A tyrosine on a β-strand, just ahead of a short proline- and glycine-containing loop, marks the site addressed here on photosystem reaction center subunit H from Thermoplasmata. The binder is a 123-residue nanobody, numbered sequentially rather than by an antibody scheme. All structures and binding changes described are computational predictions, not experimental observations.

Target sequence: MLEEVNNVIGLEVYTPDGMFLGQVDRVILDVPNKKVGGLFLEKASPVLVDEGVSINIPYSWVQSVGDIVILKHFPKRVSRDGRVDG

Starting nanobody: QVQLVESGGGLVQAGGSLRLSCAASGRTDLIRPMGWFRQAPGKERESVAAIFLREDYIHYADSVKGRFTISRDNSKNTVYLQMNSLKPEDTAVYYCAAYVRVSPSSREPEDYWGQGTQVTVSS

The two are predicted to dock like this:
């Protein structure tokens, strides 16, 4: 887990549609269950996310992690009212 | 630097098939995903299919799943879209797109697009 966390920070994140979303800035841990809870992107592509909105991607939305992160799904756009509900 | 050239569009009757090609050249070793998008007149551009070349992961839009197949030719850096059971609502300009590795100091995506190829499906 610690090795995987270090390898994830800085990775590019893509939607399943092949669109660039952003880079992982932090990893959010689910301490009670000793696993990764989510990926935090401080900034994201303005095509997909409003300027100034940070997003927390639930780890359940992650399809795979390797040289990049690929998501299972992502909404067409995230606005200010959706930024914290991950 | 990546250049994308689409081909294979045309006019076809409903129920027919077309195969689109996207030839990539230049720094193709830097490409992350490649995919097909389409835009009909008066509508927003939408994703059709994407392929993550290194991960061998493929995603399709629900509207084309089961009818369209994305594939690649590694030796020629070409991605294909086989479109079967075509419907009039598939009529659009189809674009090939690729994202190239983003610099750590830049938040803007480095995306490259082809010129587009028209697909027209008559009823």

At the outset, nanobody P33, F52 and Y99 surround target Y14 and G18. CDR2 extends over target I68 and I70, and R32 in CDR1 forms a salt bridge with target E12. Each trial alters the template, meaning the best design so far, and is compared with it.

## Trial 1

E55->Q/Y57->I leaves predicted binding about the same. In CDR2, Q55 keeps the glutamate's contacts with target I68 and I70 and adds a hydrogen bond to target D67. The smaller I57 retains target Q63 but loses I70, while nanobody H59 moves its hydrogen bond from target D17 to Q63. Gains and losses may cancel, and the template stays.

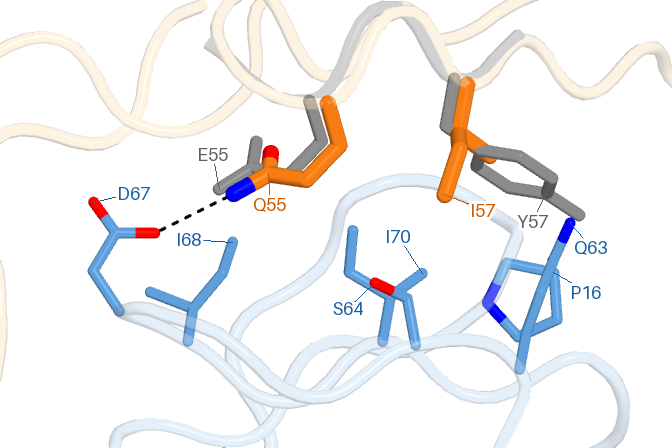
E55->Q/Y57->I near target Q63, D67, I68 and I70, with old side chains gray, new ones orange and target residues blue. Only one of the repeated predictions is pictured each time, with dashes for its possible hydrogen bonds; a bond that most other predictions lack is treated as absent in the text.

## Trial 2

Y99->F/P104->L gives a poorer predicted binder. In CDR3, Y99 touches target Y14, G18, M19 and F20, whereas phenylalanine keeps only G18 and M19. Nanobody H59 also loses its bond to target D17. Position 104 has no persistent contact in either form, so the missing hydroxyl is a plausible cause, although replacing proline could also alter the loop.

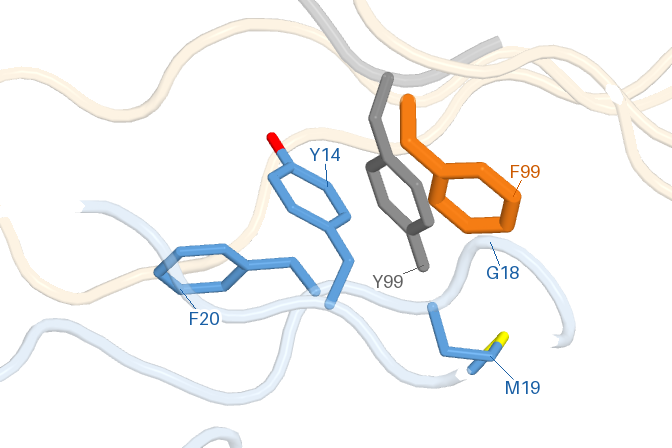
Y99->F beside target Y14, G18, M19 and F20.

## Trial 3

Y57->H/R101->F/V102->L/R107->F is strongly disfavored by the calculation. No reliable binding orientation emerges. In the template, Y57 rests against target Q63 and I70, while in CDR3, R101 and V102 graze target E12 and R107 grazes F20 and Q23. Greasy side chains may suit this partly polar edge badly, but the four effects cannot be separated.

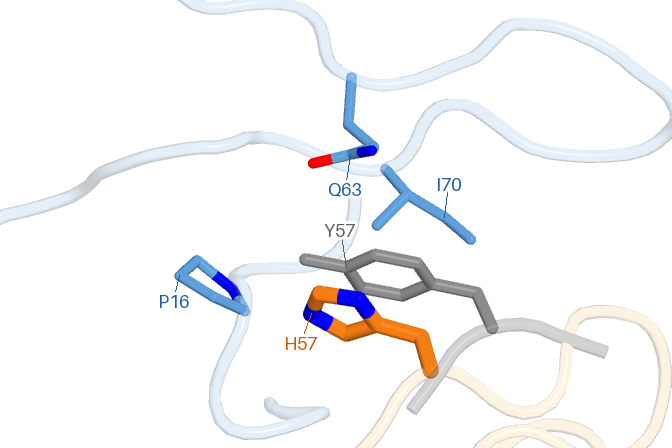
Y57->H with target P16, Q63 and I70.

## Trial 4

D56->G/Y57->I/V102->T/R107->H is expected to enhance affinity and becomes the template. I57 again keeps target Q63 and gives up I70. Position 56 makes no lasting contact before or after, T102 loses a faint touch on target E12, and H107 only brushes target Q23. These contacts do not explain the gain, though glycine may ease the CDR2 turn.

In the new template, nanobody R32 pairs with target D67 instead of E12, and nanobody E55 also lies near D67, a like charge.

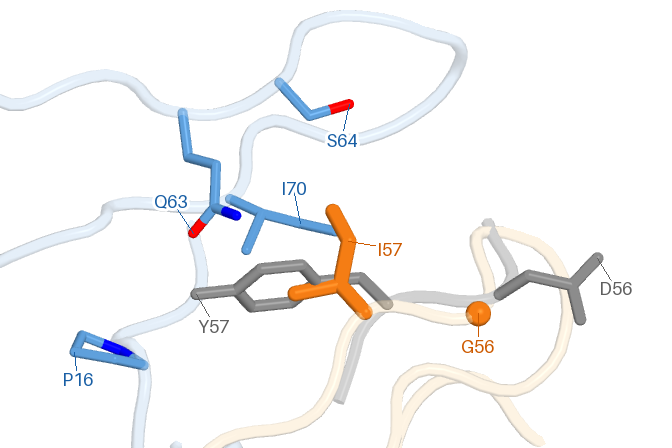
Y57->I/D56->G near target P16, Q63, S64 and I70.

## Trial 5

F52->K/H107->N yields a much poorer predicted binder, which cannot be placed on the target with confidence. The CDR2 ring of F52 spans target Y14, G18, I68 and I70, whereas H107 has only a marginal contact with target Q23. Putting a charge on that largely nonpolar patch is the likelier problem.

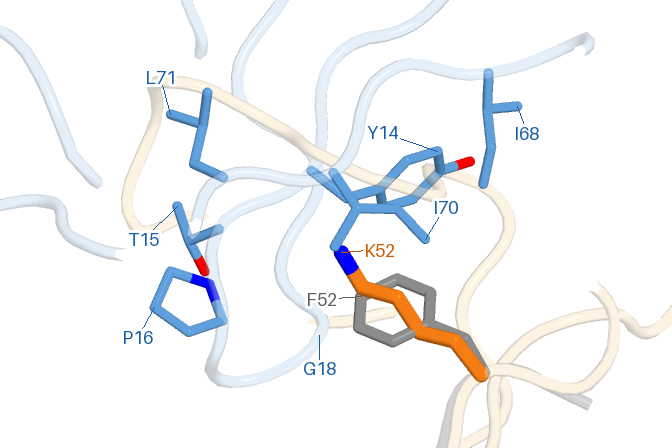
F52->K, overlaid on the template's pose, among target Y14, G18, I68 and I70.

## Trial 6

R32->S/E55->L/H59->Y/Y99->A is expected to reduce affinity sharply. The complex is too uncertain to assign new contacts. Serine cannot reproduce the salt bridge from R32 to target D67, and alanine lacks the ring that covers target Y14 and G18 to F20. These losses may outweigh any relief from removing the E55 charge, and the effect of tyrosine beside target P16 is unknown.

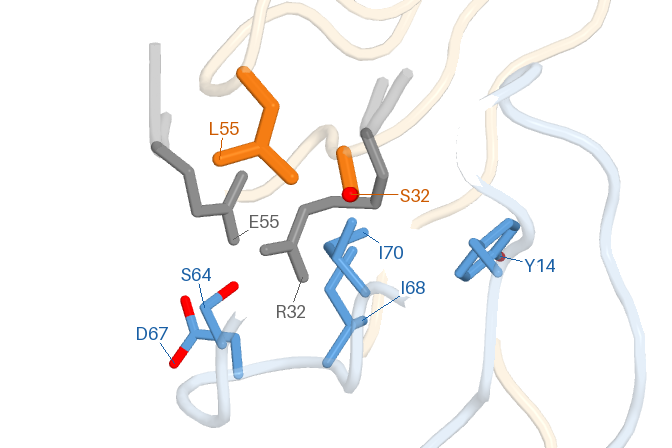
E55->L/R32->S near target Y14, D67, I68 and I70.

## Trial 7

The calculation strongly disfavors P33->I/E55->I/H59->F/P109->L. It finds no dependable pose. In the template, P33 meets target Y14 and G18, E55 meets I70, H59 meets P16, and P109 meets E12 and F20. Added hydrophobic bulk does not help here, perhaps because replacing two prolines disturbs the shape of the binding surface.

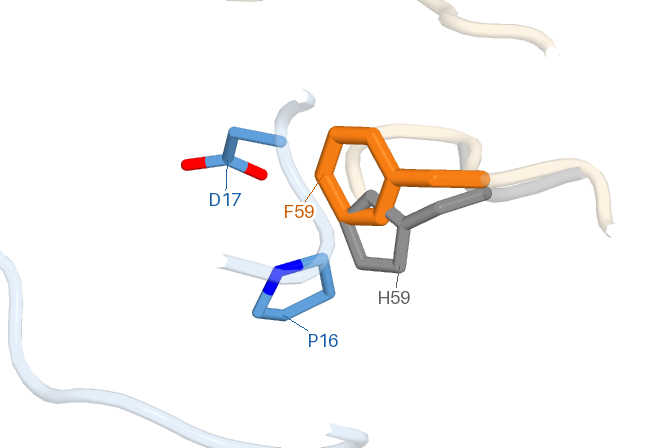
H59->F, superimposed on the template's pose, beside target P16 and D17.

## Trial 8

F52->S/P109->V makes a far poorer predicted binder. Its position on the target is unresolved. Serine is too small and polar to replace a ring between target Y14, I68 and I70, and probably leaves a gap. Loss of the CDR3 proline against target E12 and F20 may also contribute.

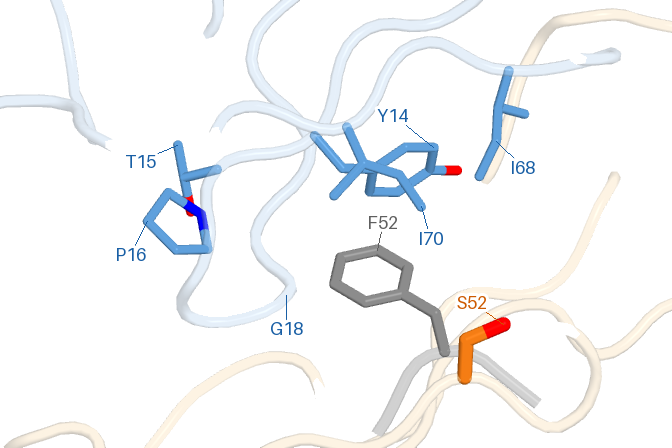
F52->S, placed in the template's pose, with target Y14, G18, I68 and I70.

## Trial 9

P33->S/I57->L/Y99->I/R101->Y is heavily disfavored by the calculation, and no trustworthy complex results. P33 and Y99 both cover target Y14 and G18 in the template, so replacing them together may undermine the center of the interface. The contacts of I57 with target Q63 and of R101 with target E12 are at stake too.

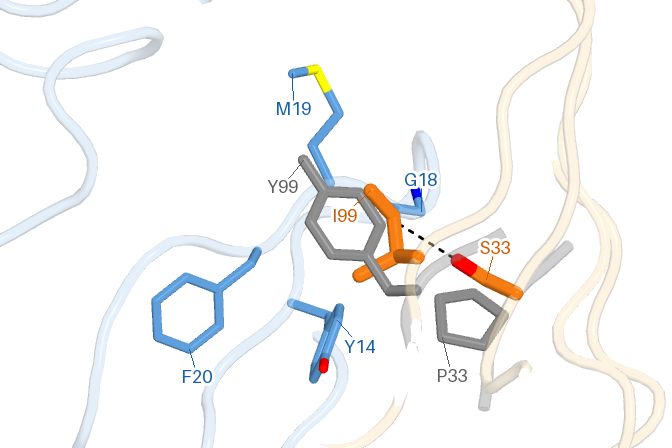
Y99->I/P33->S near target Y14, G18, M19 and F20.

## Trial 10

E55->Q/V100->A gives a better predicted binder and is carried forward as the template. Q55 replaces a like-charge approach to target D67 with a hydrogen bond, and touches target I68 as well as I70. Position 100 has no stable contact as either residue, yet CDR3 contacts shift. Nanobody H107 gains target G10 and a hydrogen bond to E12, while nanobody E108 leaves target F20 and P109 leaves E12.

The amide is a sensible partner for an aspartate, but it brought no net gain in trial 1, so the CDR3 adjustment may share the credit.

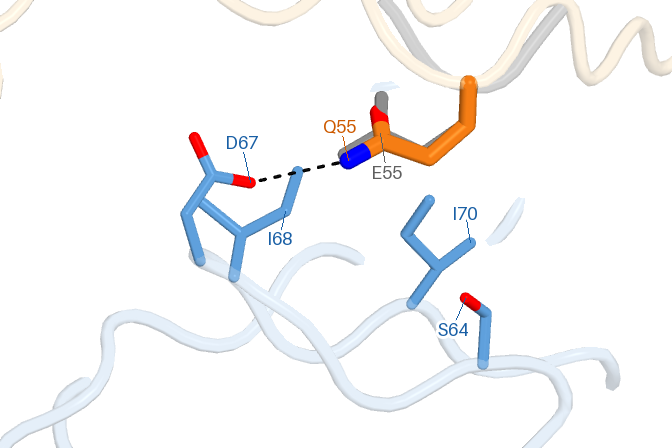
E55->Q beside target S64, D67, I68 and I70.

## Trial 11

With F52->I/H59->T, affinity is expected to fall greatly. The binding mode becomes uncertain. Isoleucine is hydrophobic but lacks the flat face that F52 presents to the patch around target Y14. Threonine is probably too short to keep both the contact of H59 with target P16 and its hydrogen bond to Q63.

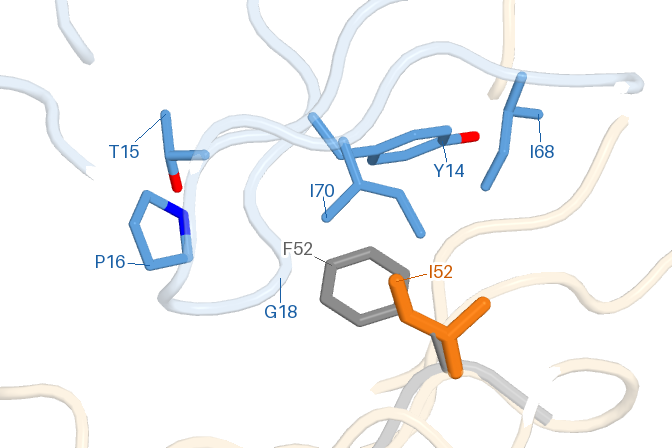
F52->I, overlaid on the template's pose, with target Y14, P16, I68 and I70.

## Trial 12

R32->A/F52->H is a much poorer predicted binder, with no well-defined placement. R32 lies against target Y14 and I68 and pairs with D67, roles that alanine can hardly fill. Histidine keeps a ring at position 52, but a smaller, more polar one. Both changes plausibly weaken coverage of the same patch.

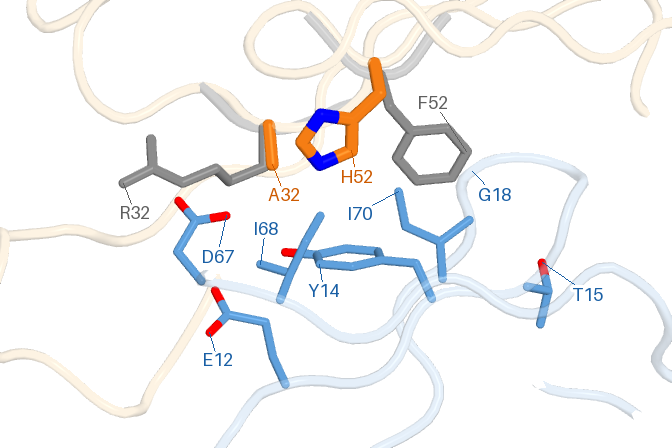
F52->H/R32->A, superimposed on the template's pose, near target Y14, D67, I68 and I70.

## Trial 13

F52->Y/Y99->E/R101->Y/S106->D is expected to reduce affinity severely. No convincing pose is obtained. Tyrosine cannot preserve the salt bridge from R101 to target E12, and may also lose its hydrogen bond to the target D67 backbone. D106 adds an acid near target E12, and E99 puts another where a ring met target Y14, M19 and F20. With so much altered, the extra hydroxyl at position 52 cannot be judged alone.

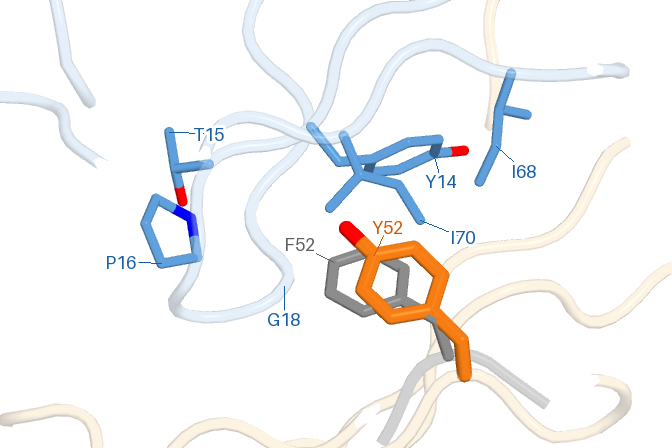
F52->Y, placed in the template's pose, among target Y14, G18, I68 and I70.

## Trial 14

P33->V/S105->T is essentially neutral in the calculation, and the template is retained. Valine touches target Y14 and G18 just as proline does, suggesting that another compact nonpolar residue can serve in this CDR1 position. Residue 105 stays without a consistent contact, and framework-adjacent A50 in CDR2 loses target D17 at no evident cost.

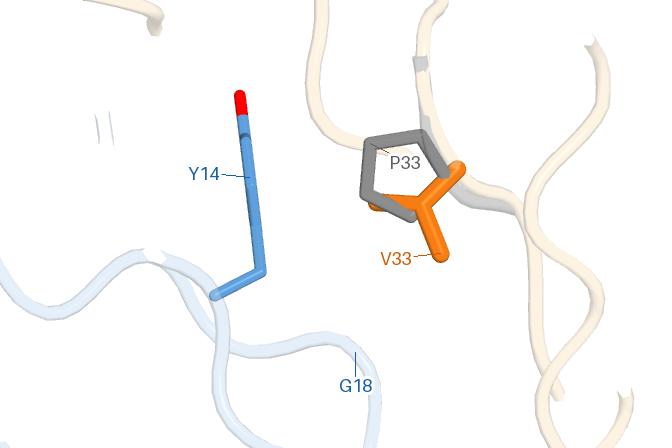
P33->V against target Y14 and G18.

## Trial 15

P33->V/Q55->E has little effect on predicted affinity, so the template stands. V33 again preserves the contacts with target Y14 and G18. E55 keeps target I68 and I70 but brings a like charge back beside D67. Nanobody A50 loses target D17, and H59 loses its bond to target Q63. A new salt bridge from nanobody R101 to target D67 may compensate. Glutamine at 55 therefore appears not to be essential.

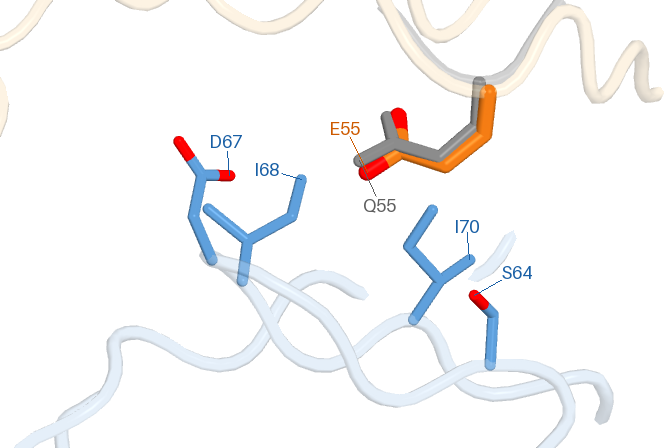
Q55->E beside target S64, D67, I68 and I70.

## Trial 16

R32->P/Q55->R/I57->L/E108->D is strongly disfavored by the calculation. The new contacts cannot be read reliably. Proline removes the arginine paired with target D67 and restricts the CDR1 backbone. R55 could in principle pair with that aspartate, but does not rescue this combination. The milder changes affect I57, against target Q63, and E108, which skims target Q23.

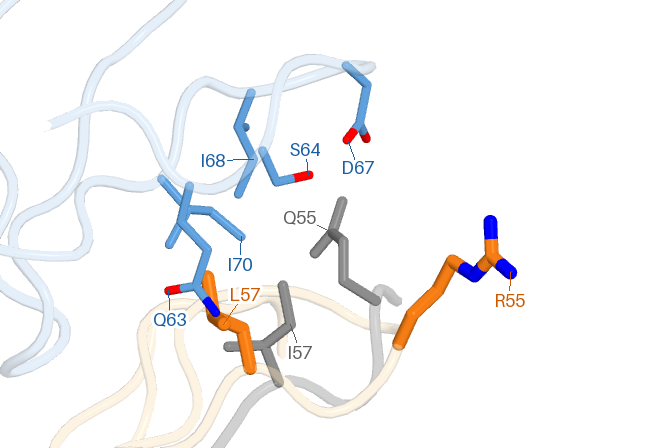
Q55->R/I57->L, overlaid on the template's pose, near target Q63, D67, I68 and I70.

## Trial 17

F52->V/H59->A produces a far poorer predicted binder that lacks a settled orientation. Both CDR2 side chains shrink. Valine probably cannot span target Y14, I68 and I70, and alanine cannot hydrogen-bond to target Q63 as H59 does. The pair resembles trial 11 and likewise does not isolate either position.

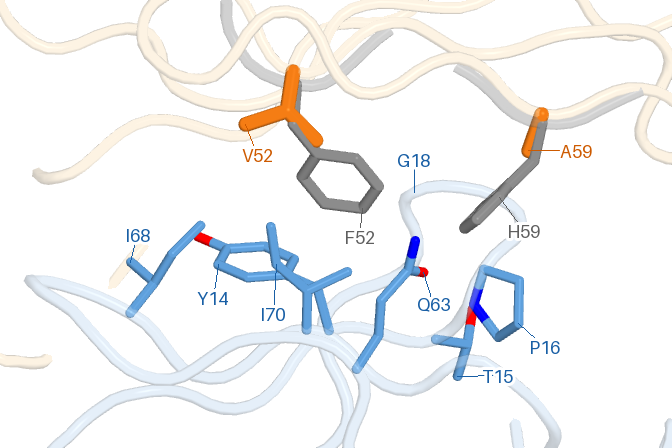
F52->V/H59->A, superimposed on the template's pose, with target Y14, P16, Q63, I68 and I70.

## Trial 18

R32->Y/P33->H/A50->N/S106->R is expected to reduce affinity substantially. Y32 keeps target Y14 and bonds to the G18 backbone, but gives up I68 and the D67 salt bridge. H33 leaves target Y14 to lie along D17 and G18, bonding to the P16 and G18 backbone. N50 only brushes target P16 and D17, and R106 loses serine's faint contact with target E12.

Nanobody F52, I57 and R101 gain interactions with target P16, I70 and Y14, respectively. However, framework F37 and S47 lose target M19 and D17, and Q55 loses its bond to target D67. The larger CDR1 residues seem to reseat the nanobody, with the new hydrogen bonds failing to repay the losses.

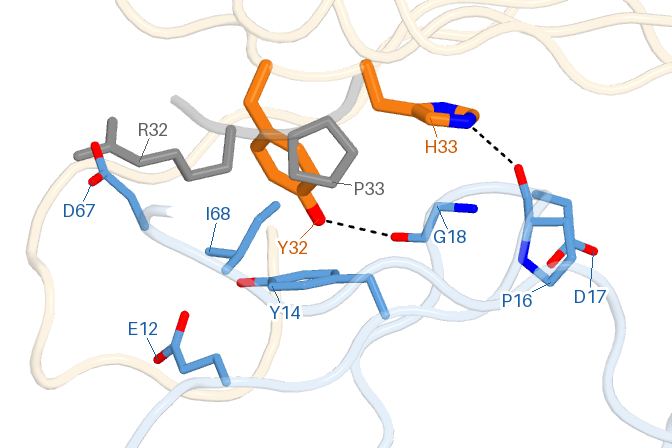
R32->Y/P33->H near target Y14, P16, D17, G18, D67 and I68.

## What the predictions favor

The best design is the template from trial 10, carrying E55->Q/D56->G/Y57->I/V100->A/V102->T/R107->H. It is a far better predicted binder than the starting nanobody, and its interface is modelled with confidence.

Final nanobody: QVQLVESGGGLVQAGGSLRLSCAASGRTDLIRPMGWFRQAPGKERESVAAIFLRQGIIHYADSVKGRFTISRDNSKNTVYLQMNSLKPEDTAVYYCAAYARTSPSSHEPEDYWGQGTQVTVSS

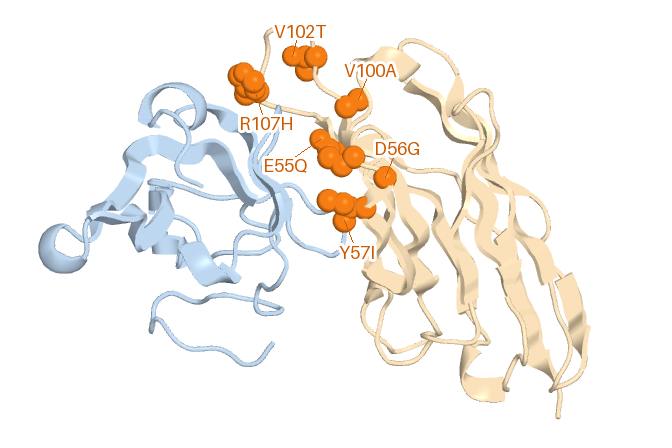
The whole final complex, with the target pale blue, the nanobody pale orange and side chains that differ from the start as orange spheres.

The predictions favor nonpolar cover over target Y14 and its surroundings. On the nanobody, this means phenylalanine at 52 reaching target I68 and I70, tyrosine at 99 reaching target M19 and F20, and compact proline or valine at 33. Every variant replacing F52 or Y99 fares worse, although each also carries other changes. Nanobody F37 against target M19, and P109 against target F20, extend this cover.

Around it, the predictions favor polar partners for the target's acids. Nanobody R32 and R54 form salt bridges with target D67, and Q55 hydrogen-bonds to it, though glutamate is tolerated at 55. Nanobody R101 and H107 engage target E12, and H59 rests on target P16 while bonding to Q63. The combinations to avoid are those that shrink or polarize the central aromatic residues, remove the arginines at 32 or 101, or add several bulky side chains at once.